# Reading the interface of a minibinder for an Exiguobacterium UPF0342 protein

The surface this binder covers is mostly helical and rich in methionine and glutamine, with an acidic loop at one end. It belongs to the UPF0342 protein NCTC13163_02318 from Exiguobacterium. The 69-residue minibinder lays its first helix along this surface, while its second helix touches one edge.

Target sequence: MSQTNLYDHAYQLEKALRDSEEFTNLSSLYDRVNADAEANQLFADFREIQMTLQQKQMQGEEISEQEMMDAQTKMMNVQQNELIMELMQEEQRMHQLVTEVTKIIMKPLEELYAPMVNENEVQ

Starting binder sequence: SEEEKKALIVAYYLAYFLYFYIISKLNDAIREAKAAGDKEGEALLKAIKKAVEELFEKVKKEFDRLDAQ

Structure prediction before any mutation:
Amino acid sequence: MSQTNLYDHAYQLEKALRDSEEFTNLSSLYDRVNADAEANQLFADFREIQMTLQQKQMQGEEISEQEMMDAQTKMMNVQQNELIMELMQEEQRMHQLVTEVTKIIMKPLEELYAPMVNENEVQ
Amino acid sequence: SEEEKKALIVAYYLAYFLYFYIISKLNDAIREAKAAGDKEGEALLKAIKKAVEELFEKVKKEFDRLDAQ
Repeated sequence: MSQTNLYDHAYQLEKALRDSEEFTNLSSLYDRVNADAEANQLFADFREIQMTLQQKQMQGEEISEQEMMDAQTKMMNVQQNELIMELMQEEQRMHQLVTEVTKIIMKPLEELYAPMVNENEVQ
Repeated sequence: SEEEKKALIVAYYLAYFLYFYIISKLNDAIREAKAAGDKEGEALLKAIKKAVEELFEKVKKEFDRLDAQ
């Protein structure tokens, strides 16, 4: 049994992902957002506040009411941009695809470890 | 529909930002209870925080599942 078979299949999966409609659409939308100065700025502002709040939550730092209101304002601004909303929708589709592929890959290990995991635990 | 999926994305991010704010306020309250020596209050607030964290994880999983439809 050859270990090169497993890695060859992994590289075939990588190629299939690069060629997929989901990846092609996502890549195109990123290019279009980046080329649109207004969309690019709105999306960057949204991601910045998202990252700031996430970091503060992880570090246990105080989040002010103003910061929460700023995040809501940034989301409202992004919501009105159809190109950004298409990008975010395609990002979610890609996330779902990767999640399902990961479940398939992990299934043998999950089956092997199932006797060790509480049967009430949900993944 | 496409419009329903976009509305779910907006609703999710608004809930996500609210979640971060609520956890921040629970952390503040836990610190105040600890500083006051209120061990019972501290334990209750930590239990509430854990319940909120678990609830949001379920919201995130539901969002992932509904968007797949």

Nothing here is measured in a laboratory; every structure and outcome is a computed prediction. Each step makes one mutation in the incumbent, the best binder so far, and is judged against it.

## 1. Ile9Glu

Is the Ile9Glu variant expected to keep, gain or lose binding? It is predicted to lose a great deal. Ile9 rests against the target's Met85, Met88 and Gln89, whereas the glutamate variant has no reliable placement. Burying a charge among methionines is probably costly.

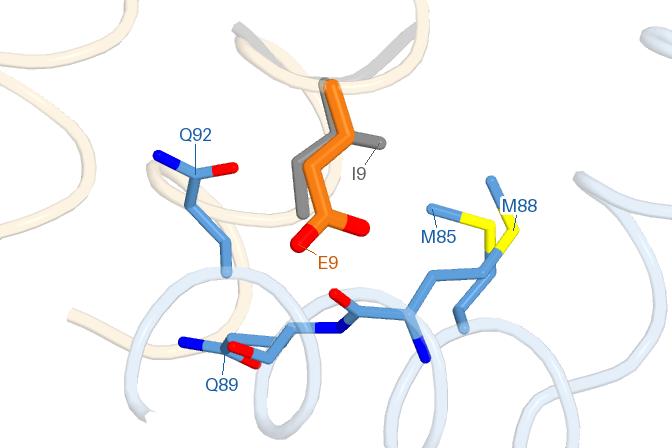
Ile9Glu overlaid on the incumbent's pose, with the old side chain gray, the new one orange, and target Met85, Met88, Gln89 and Gln92 blue. Each close-up shows one of several predicted models, with close polar atoms joined by dashes; the text counts only contacts that most of the models share.

## 2. Ile23Val

What does Ile23Val do to binding? Predicted binding holds steady. The shorter valine gives up contact with target Gln57, and binder Arg31 loses its hydrogen bond to the backbone of target Gly60. Neither contact seems essential, but without a gain Ile23 stays.

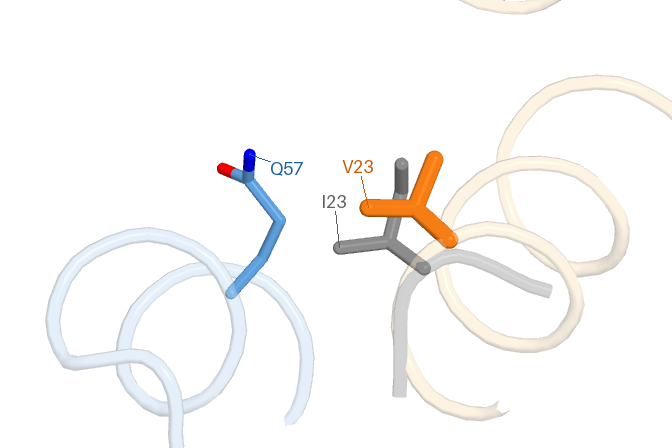
Ile23Val beside target Gln57.

## 3. Asn27Glu

Where does Asn27Glu belong: stronger binder, weaker binder or no change? It is modelled as much weaker. Asn27 only grazes target Gly60, yet with glutamate no convincing complex emerges. Repulsion from the target's acidic loop, which holds Glu61 and Glu62, is a plausible cause.

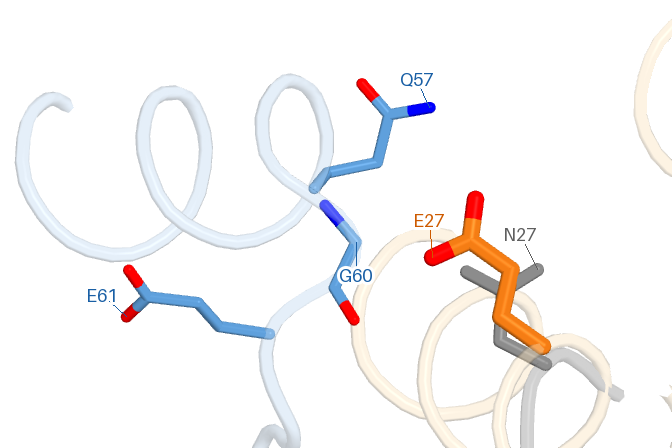
Asn27Glu overlaid on the incumbent's pose, with target Gln57, Gly60 and Glu61.

## 4. Phe20Trp

Would Phe20Trp be worth keeping? No, predicted binding declines steeply. Phe20 lies against the target's Leu53, Gln54 and Gln57, while the variant cannot be placed with confidence. The larger double ring may not fit there.

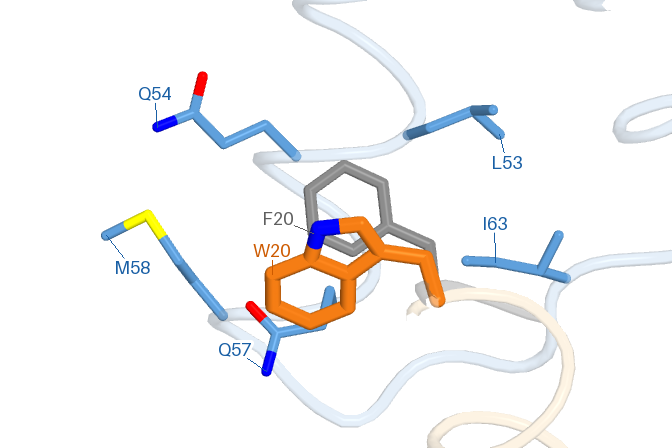
Phe20Trp overlaid on the incumbent's pose, with target Leu53, Gln54 and Gln57.

## 5. Lys6Glu

Should Lys6Glu keep, gain or lose binding? A loss is predicted. Lys6 forms a salt bridge with target Glu82 and leans on target Met85. The variant's position is uncertain, probably because reversing the charge turns attraction into repulsion. The starting design remains the incumbent.

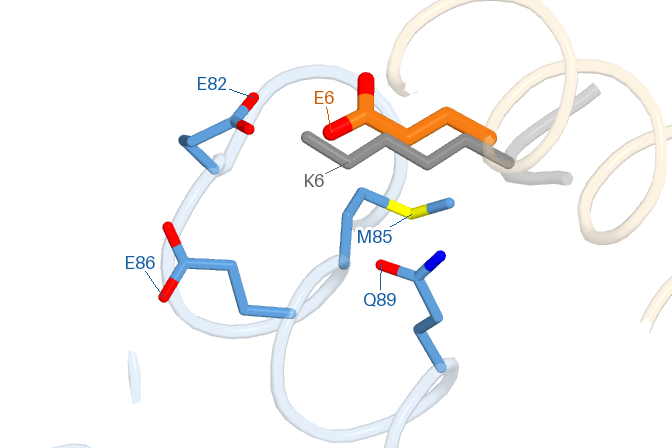
Lys6Glu with target Glu82, Met85, Glu86 and Gln89.

## 6. Glu2Ser

How does Glu2Ser affect binding? It strengthens predicted binding and joins the incumbent. Serine hydrogen-bonds to target Gln89 just as glutamate does, while the binder's Tyr16 and Ile23 lose their packing against target Gln50 and Gln57, respectively. These contacts do not explain the gain.

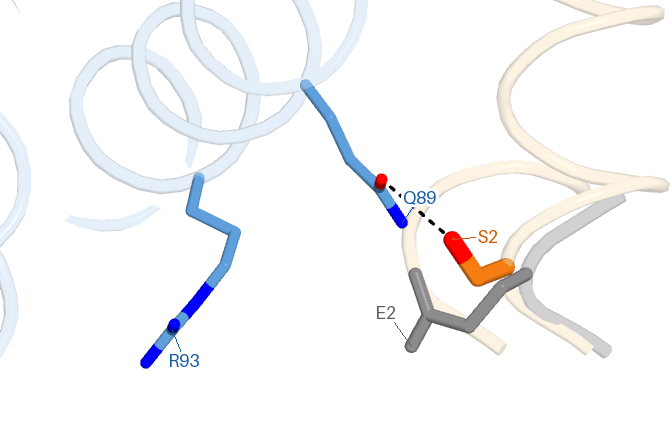
Glu2Ser with target Gln89 and Arg93.

## 7. Ala68Leu

Does Ala68Leu make a stronger binder, a weaker one or neither? No real change is predicted, so alanine stays. On the second helix, Ala68 scarcely reaches target Gln96, whereas leucine packs against it. A hydrophobic contact with a polar residue at the edge seems to be worth little.

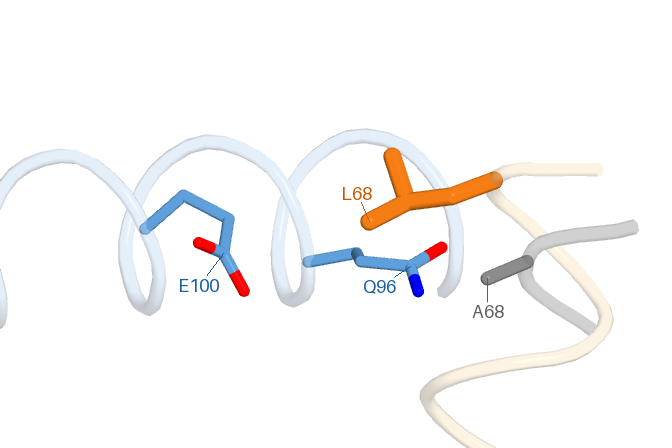
Ala68Leu with target Gln96 and Glu100.

## 8. Lys6Glu

With Ser2 in the binder, would Lys6Glu be worth adopting? No, predicted binding declines again. Lysine's salt bridge to target Glu82 and contact with target Met85 give way to an uncertain pose, supporting the idea that this site disfavors negative charge.

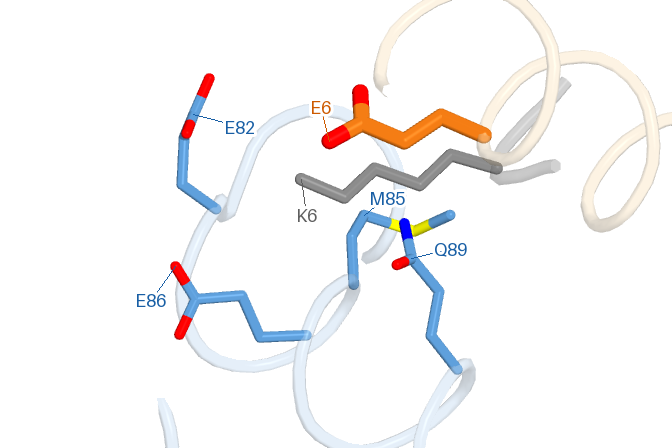
Lys6Glu near target Glu82, Met85, Glu86 and Gln89.

## 9. Tyr13Phe

Is Tyr13Phe likely to keep, gain or lose binding? It is expected to lose binding and is set aside. Both rings touch the target's Phe46, Met75 and Met88, and binder Phe17 and Leu18 even gain contact with target Met68. The missing hydroxyl may matter, although the contacts do not show why.

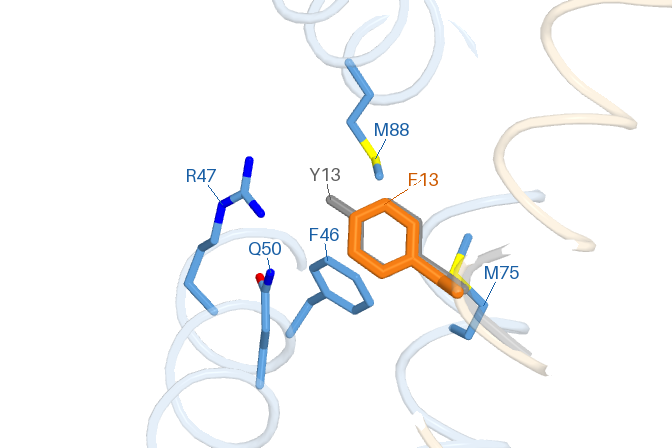
Tyr13Phe with target Phe46, Gln50, Met75 and Met88.

## 10. Phe17Leu

What does Phe17Leu do to binding? It weakens modelled binding. Phe17 spans the target's Phe46, Gln50, Leu53 and Ala71, but leucine reaches only target Met68 and Ala71, suggesting that it underfills the site.

Elsewhere, binder Ile23 regains target Gln57, binder Ser24 adds a hydrogen bond to the backbone of target Glu61, and binder Ser2 loses its bond to target Gln89. The incumbent keeps Phe17.

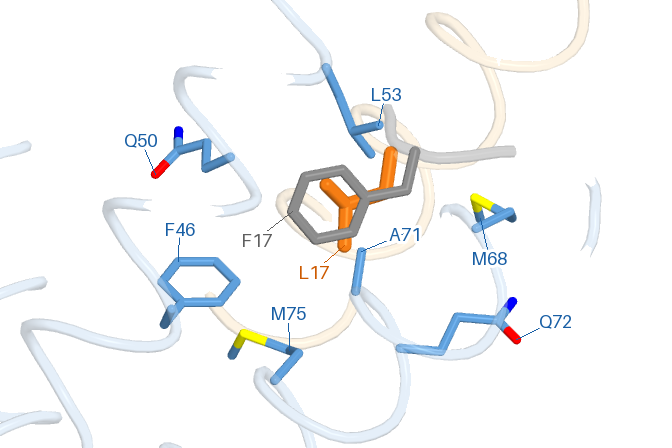
Phe17Leu with target Phe46, Gln50, Leu53, Met68 and Ala71.

## 11. Asp28Lys

Which bin fits Asp28Lys: stronger, weaker or unchanged? It is predicted to be stronger. Asp28 sits close to the like charge of target Glu62, whereas lysine packs against that residue and forms a salt bridge with it. Exchanging repulsion for attraction likely accounts for the gain. The incumbent now carries Glu2Ser+Asp28Lys.

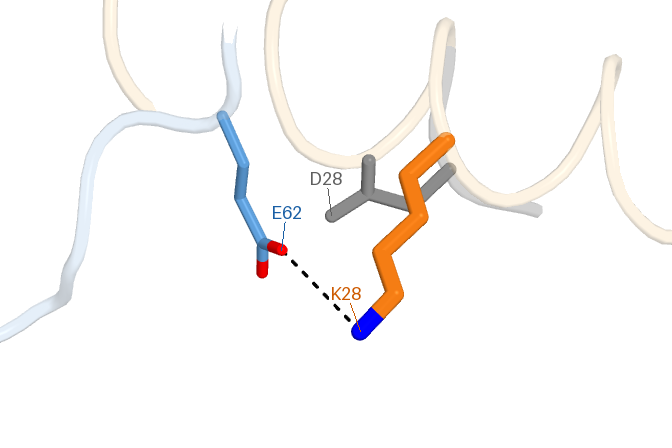
Asp28Lys beside target Glu62.

## 12. Ala68Leu

Would Ala68Leu be worth adding to this incumbent? Not especially; predicted binding barely changes. Where alanine brushes target Gln96, leucine rests on target Gln92 and hydrogen-bonds through its backbone to target Gln89. The backbone of binder Asp64 gains a bond to target Gln96, while binder Ser2 loses its bond to target Gln89. Contacts rearrange without evident benefit.

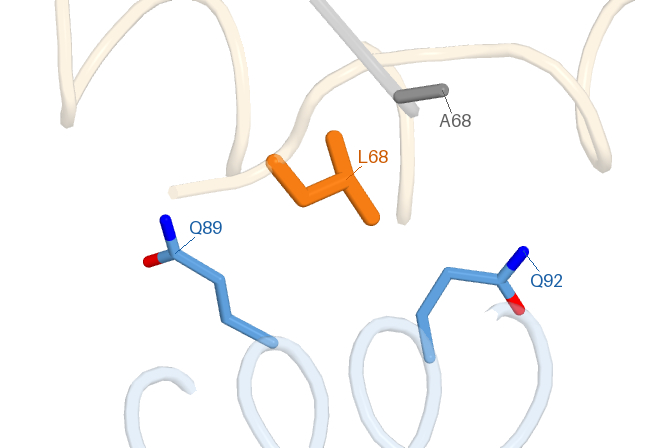
Ala68Leu with target Gln89 and Gln92, the old binder overlaid on the new pose.

## 13. Phe63Ile

Should the Phe63Ile variant keep, gain or lose binding? It is expected to keep it, leaving the incumbent unchanged. Isoleucine drops the ring's contact with target Gln92, while binder Asp64 gains a hydrogen bond to that glutamine. Either the ring contributes little or the new bond compensates.

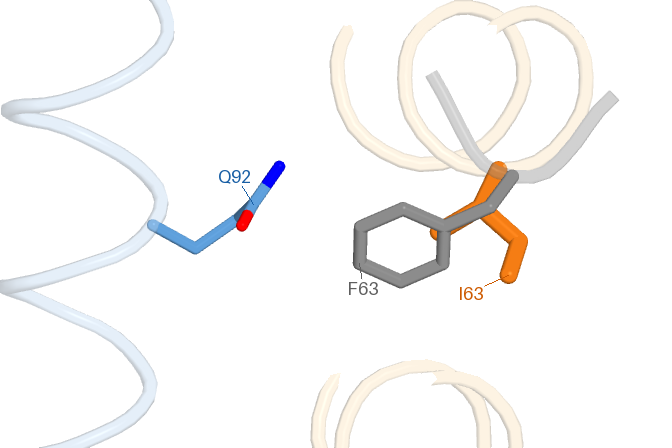
Phe63Ile beside target Gln92.

## 14. Tyr13Gln

What happens to binding with Tyr13Gln? Nothing notable is predicted, and tyrosine stays. Glutamine still touches the target's Phe46 and Met75, loses its Met88, and hydrogen-bonds to its Gln50. Since phenylalanine fares worse, this position may favor a side chain that both packs and offers a polar tip.

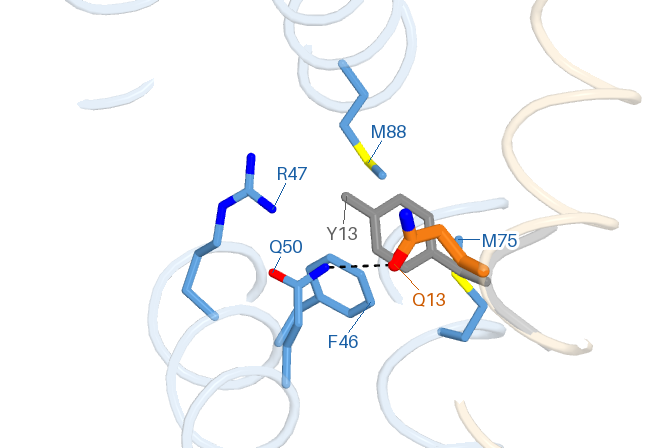
Tyr13Gln with target Phe46, Gln50, Met75 and Met88.

## 15. Phe17Lys

Does Phe17Lys count as stronger, weaker or unchanged? It is predicted to be far weaker and is dropped. The binder adopts a different pose, in which lysine touches target Gln50 and forms a salt bridge with target Glu91. That apparently cannot replace the ring's hydrophobic contacts with target Phe46, Leu53 and Ala71.

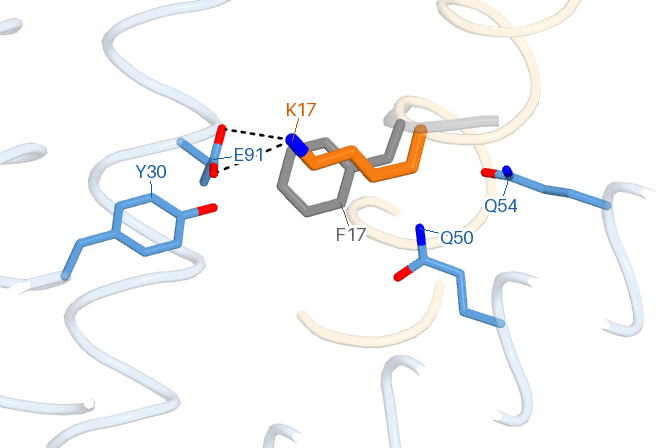
Phe17Lys with target Tyr30, Gln50, Gln54 and Glu91, the old binder overlaid on the new pose.

## 16. Arg31Thr

Is Arg31Thr worth adopting? Not particularly; computed binding is about the same. Arginine hydrogen-bonds to the backbone of target Gly60, while threonine finds no lasting partner. As in step 2, this bond looks dispensable.

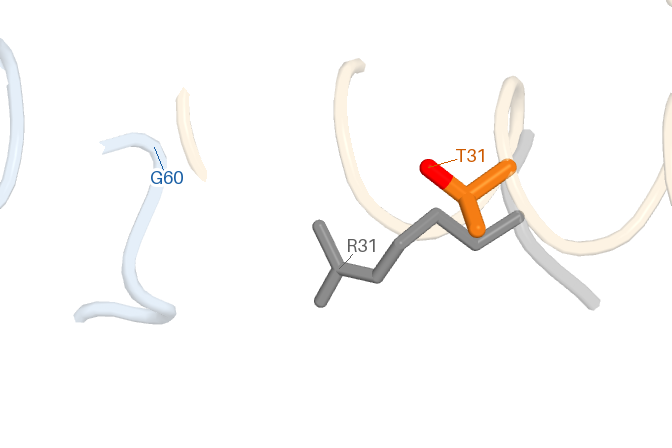
Arg31Thr beside target Gly60.

## 17. Asp67Pro

Is Asp67Pro expected to keep, gain or lose binding? It is predicted to keep it, and the incumbent stands. Aspartate hydrogen-bonds to target Gln92 and Gln96, whereas proline only skims the latter. New hydrogen bonds from binder Lys5 to target Gln92 and from binder Asp64 to target His95 may compensate. Proline usually disrupts helices, but probably costs little so near the chain's end.

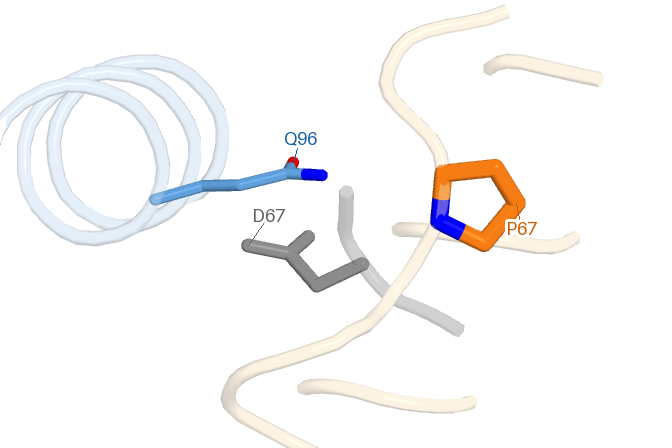
Asp67Pro with target Gln96, the old binder overlaid on the new pose.

## 18. Phe17Leu

What does Phe17Leu do once the binder carries Lys28? It again weakens predicted binding, so Phe17 stays. Leucine keeps target Ala71 but trades the target's Phe46, Gln50 and Leu53 for its Met68 and Gln72. Binder Tyr13, Leu14 and Tyr21 also lose contact with target Met88, Gln72 and Ser64, respectively, so the ring may help seat its neighbors.

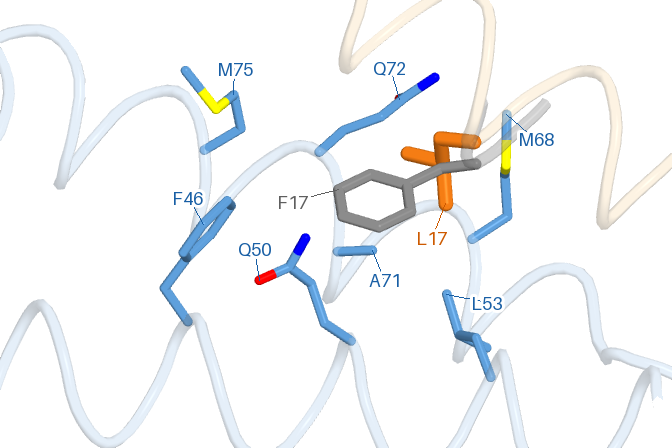
Phe17Leu with target Phe46, Gln50, Leu53, Met68, Ala71 and Gln72.

## 19. Phe20Leu

Where does Phe20Leu fall: stronger, weaker or unchanged? It is predicted to be much stronger and becomes the incumbent. Leucine keeps contact with target Leu53 and Gln57 but releases target Gln54, which now hydrogen-bonds to binder Tyr16. The backbone of binder Leu14 also gains a hydrogen bond to target Gln72. Together with the tryptophan result, this suggests that less bulk here lets the helix settle better.

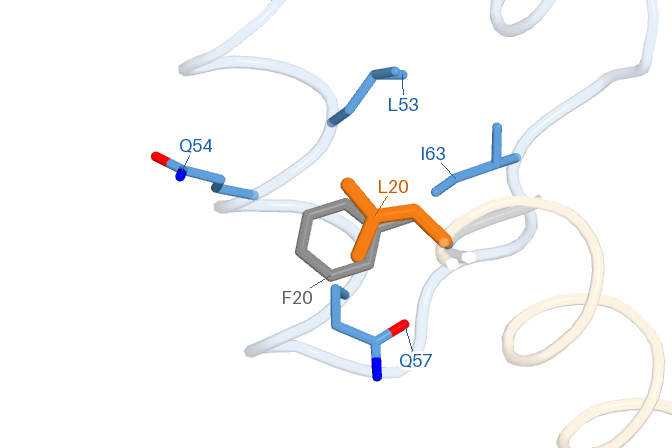
Phe20Leu with target Leu53, Gln54, Gln57 and Ile63.

## What this target wants

The best design carries Glu2Ser+Asp28Lys+Phe20Leu and is predicted to bind far better than the start, with a confidently modelled interface.

Final binder sequence: SSEEKKALIVAYYLAYFLYLYIISKLNKAIREAKAAGDKEGEALLKAIKKAVEELFEKVKKEFDRLDAQ

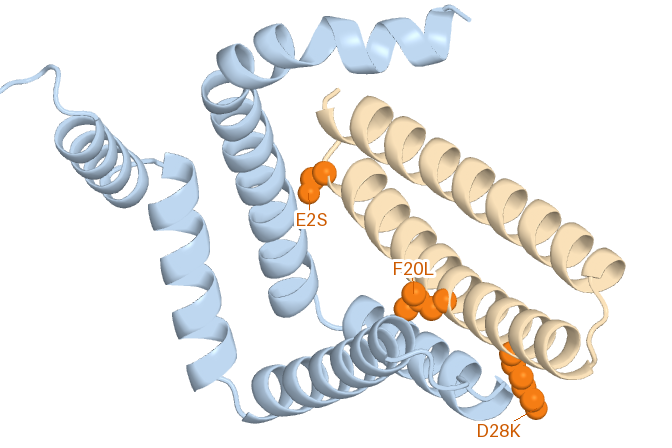
The whole final complex, with the target pale blue, the binder pale orange, and the side chains changed by Glu2Ser+Asp28Lys+Phe20Leu as orange spheres.

The predictions favor an interface carried by the binder's first helix, with hydrophobic side chains sized to each site: isoleucine at position 9 by target Met88, phenylalanine at 17 against target Phe46 and Leu53, and leucine at 20 by target Leu53 and Gln57. Position 13 does better with polar-tipped tyrosine or glutamine than with phenylalanine. Binder Val10, Leu14 and Tyr21 also pack against the target, but no step tests them.

On either side of this core, the predictions favor lysines at binder positions 6 and 28, facing target Glu82 and Glu62, and serine over glutamate at 2. The mutations tried at 23, 31, 63, 67 and 68 make little difference. The choices predicted to do harm, and so best avoided, are glutamate at 6, 9 or 27, aspartate at 28, phenylalanine at 13, leucine or lysine at 17, and tryptophan at 20.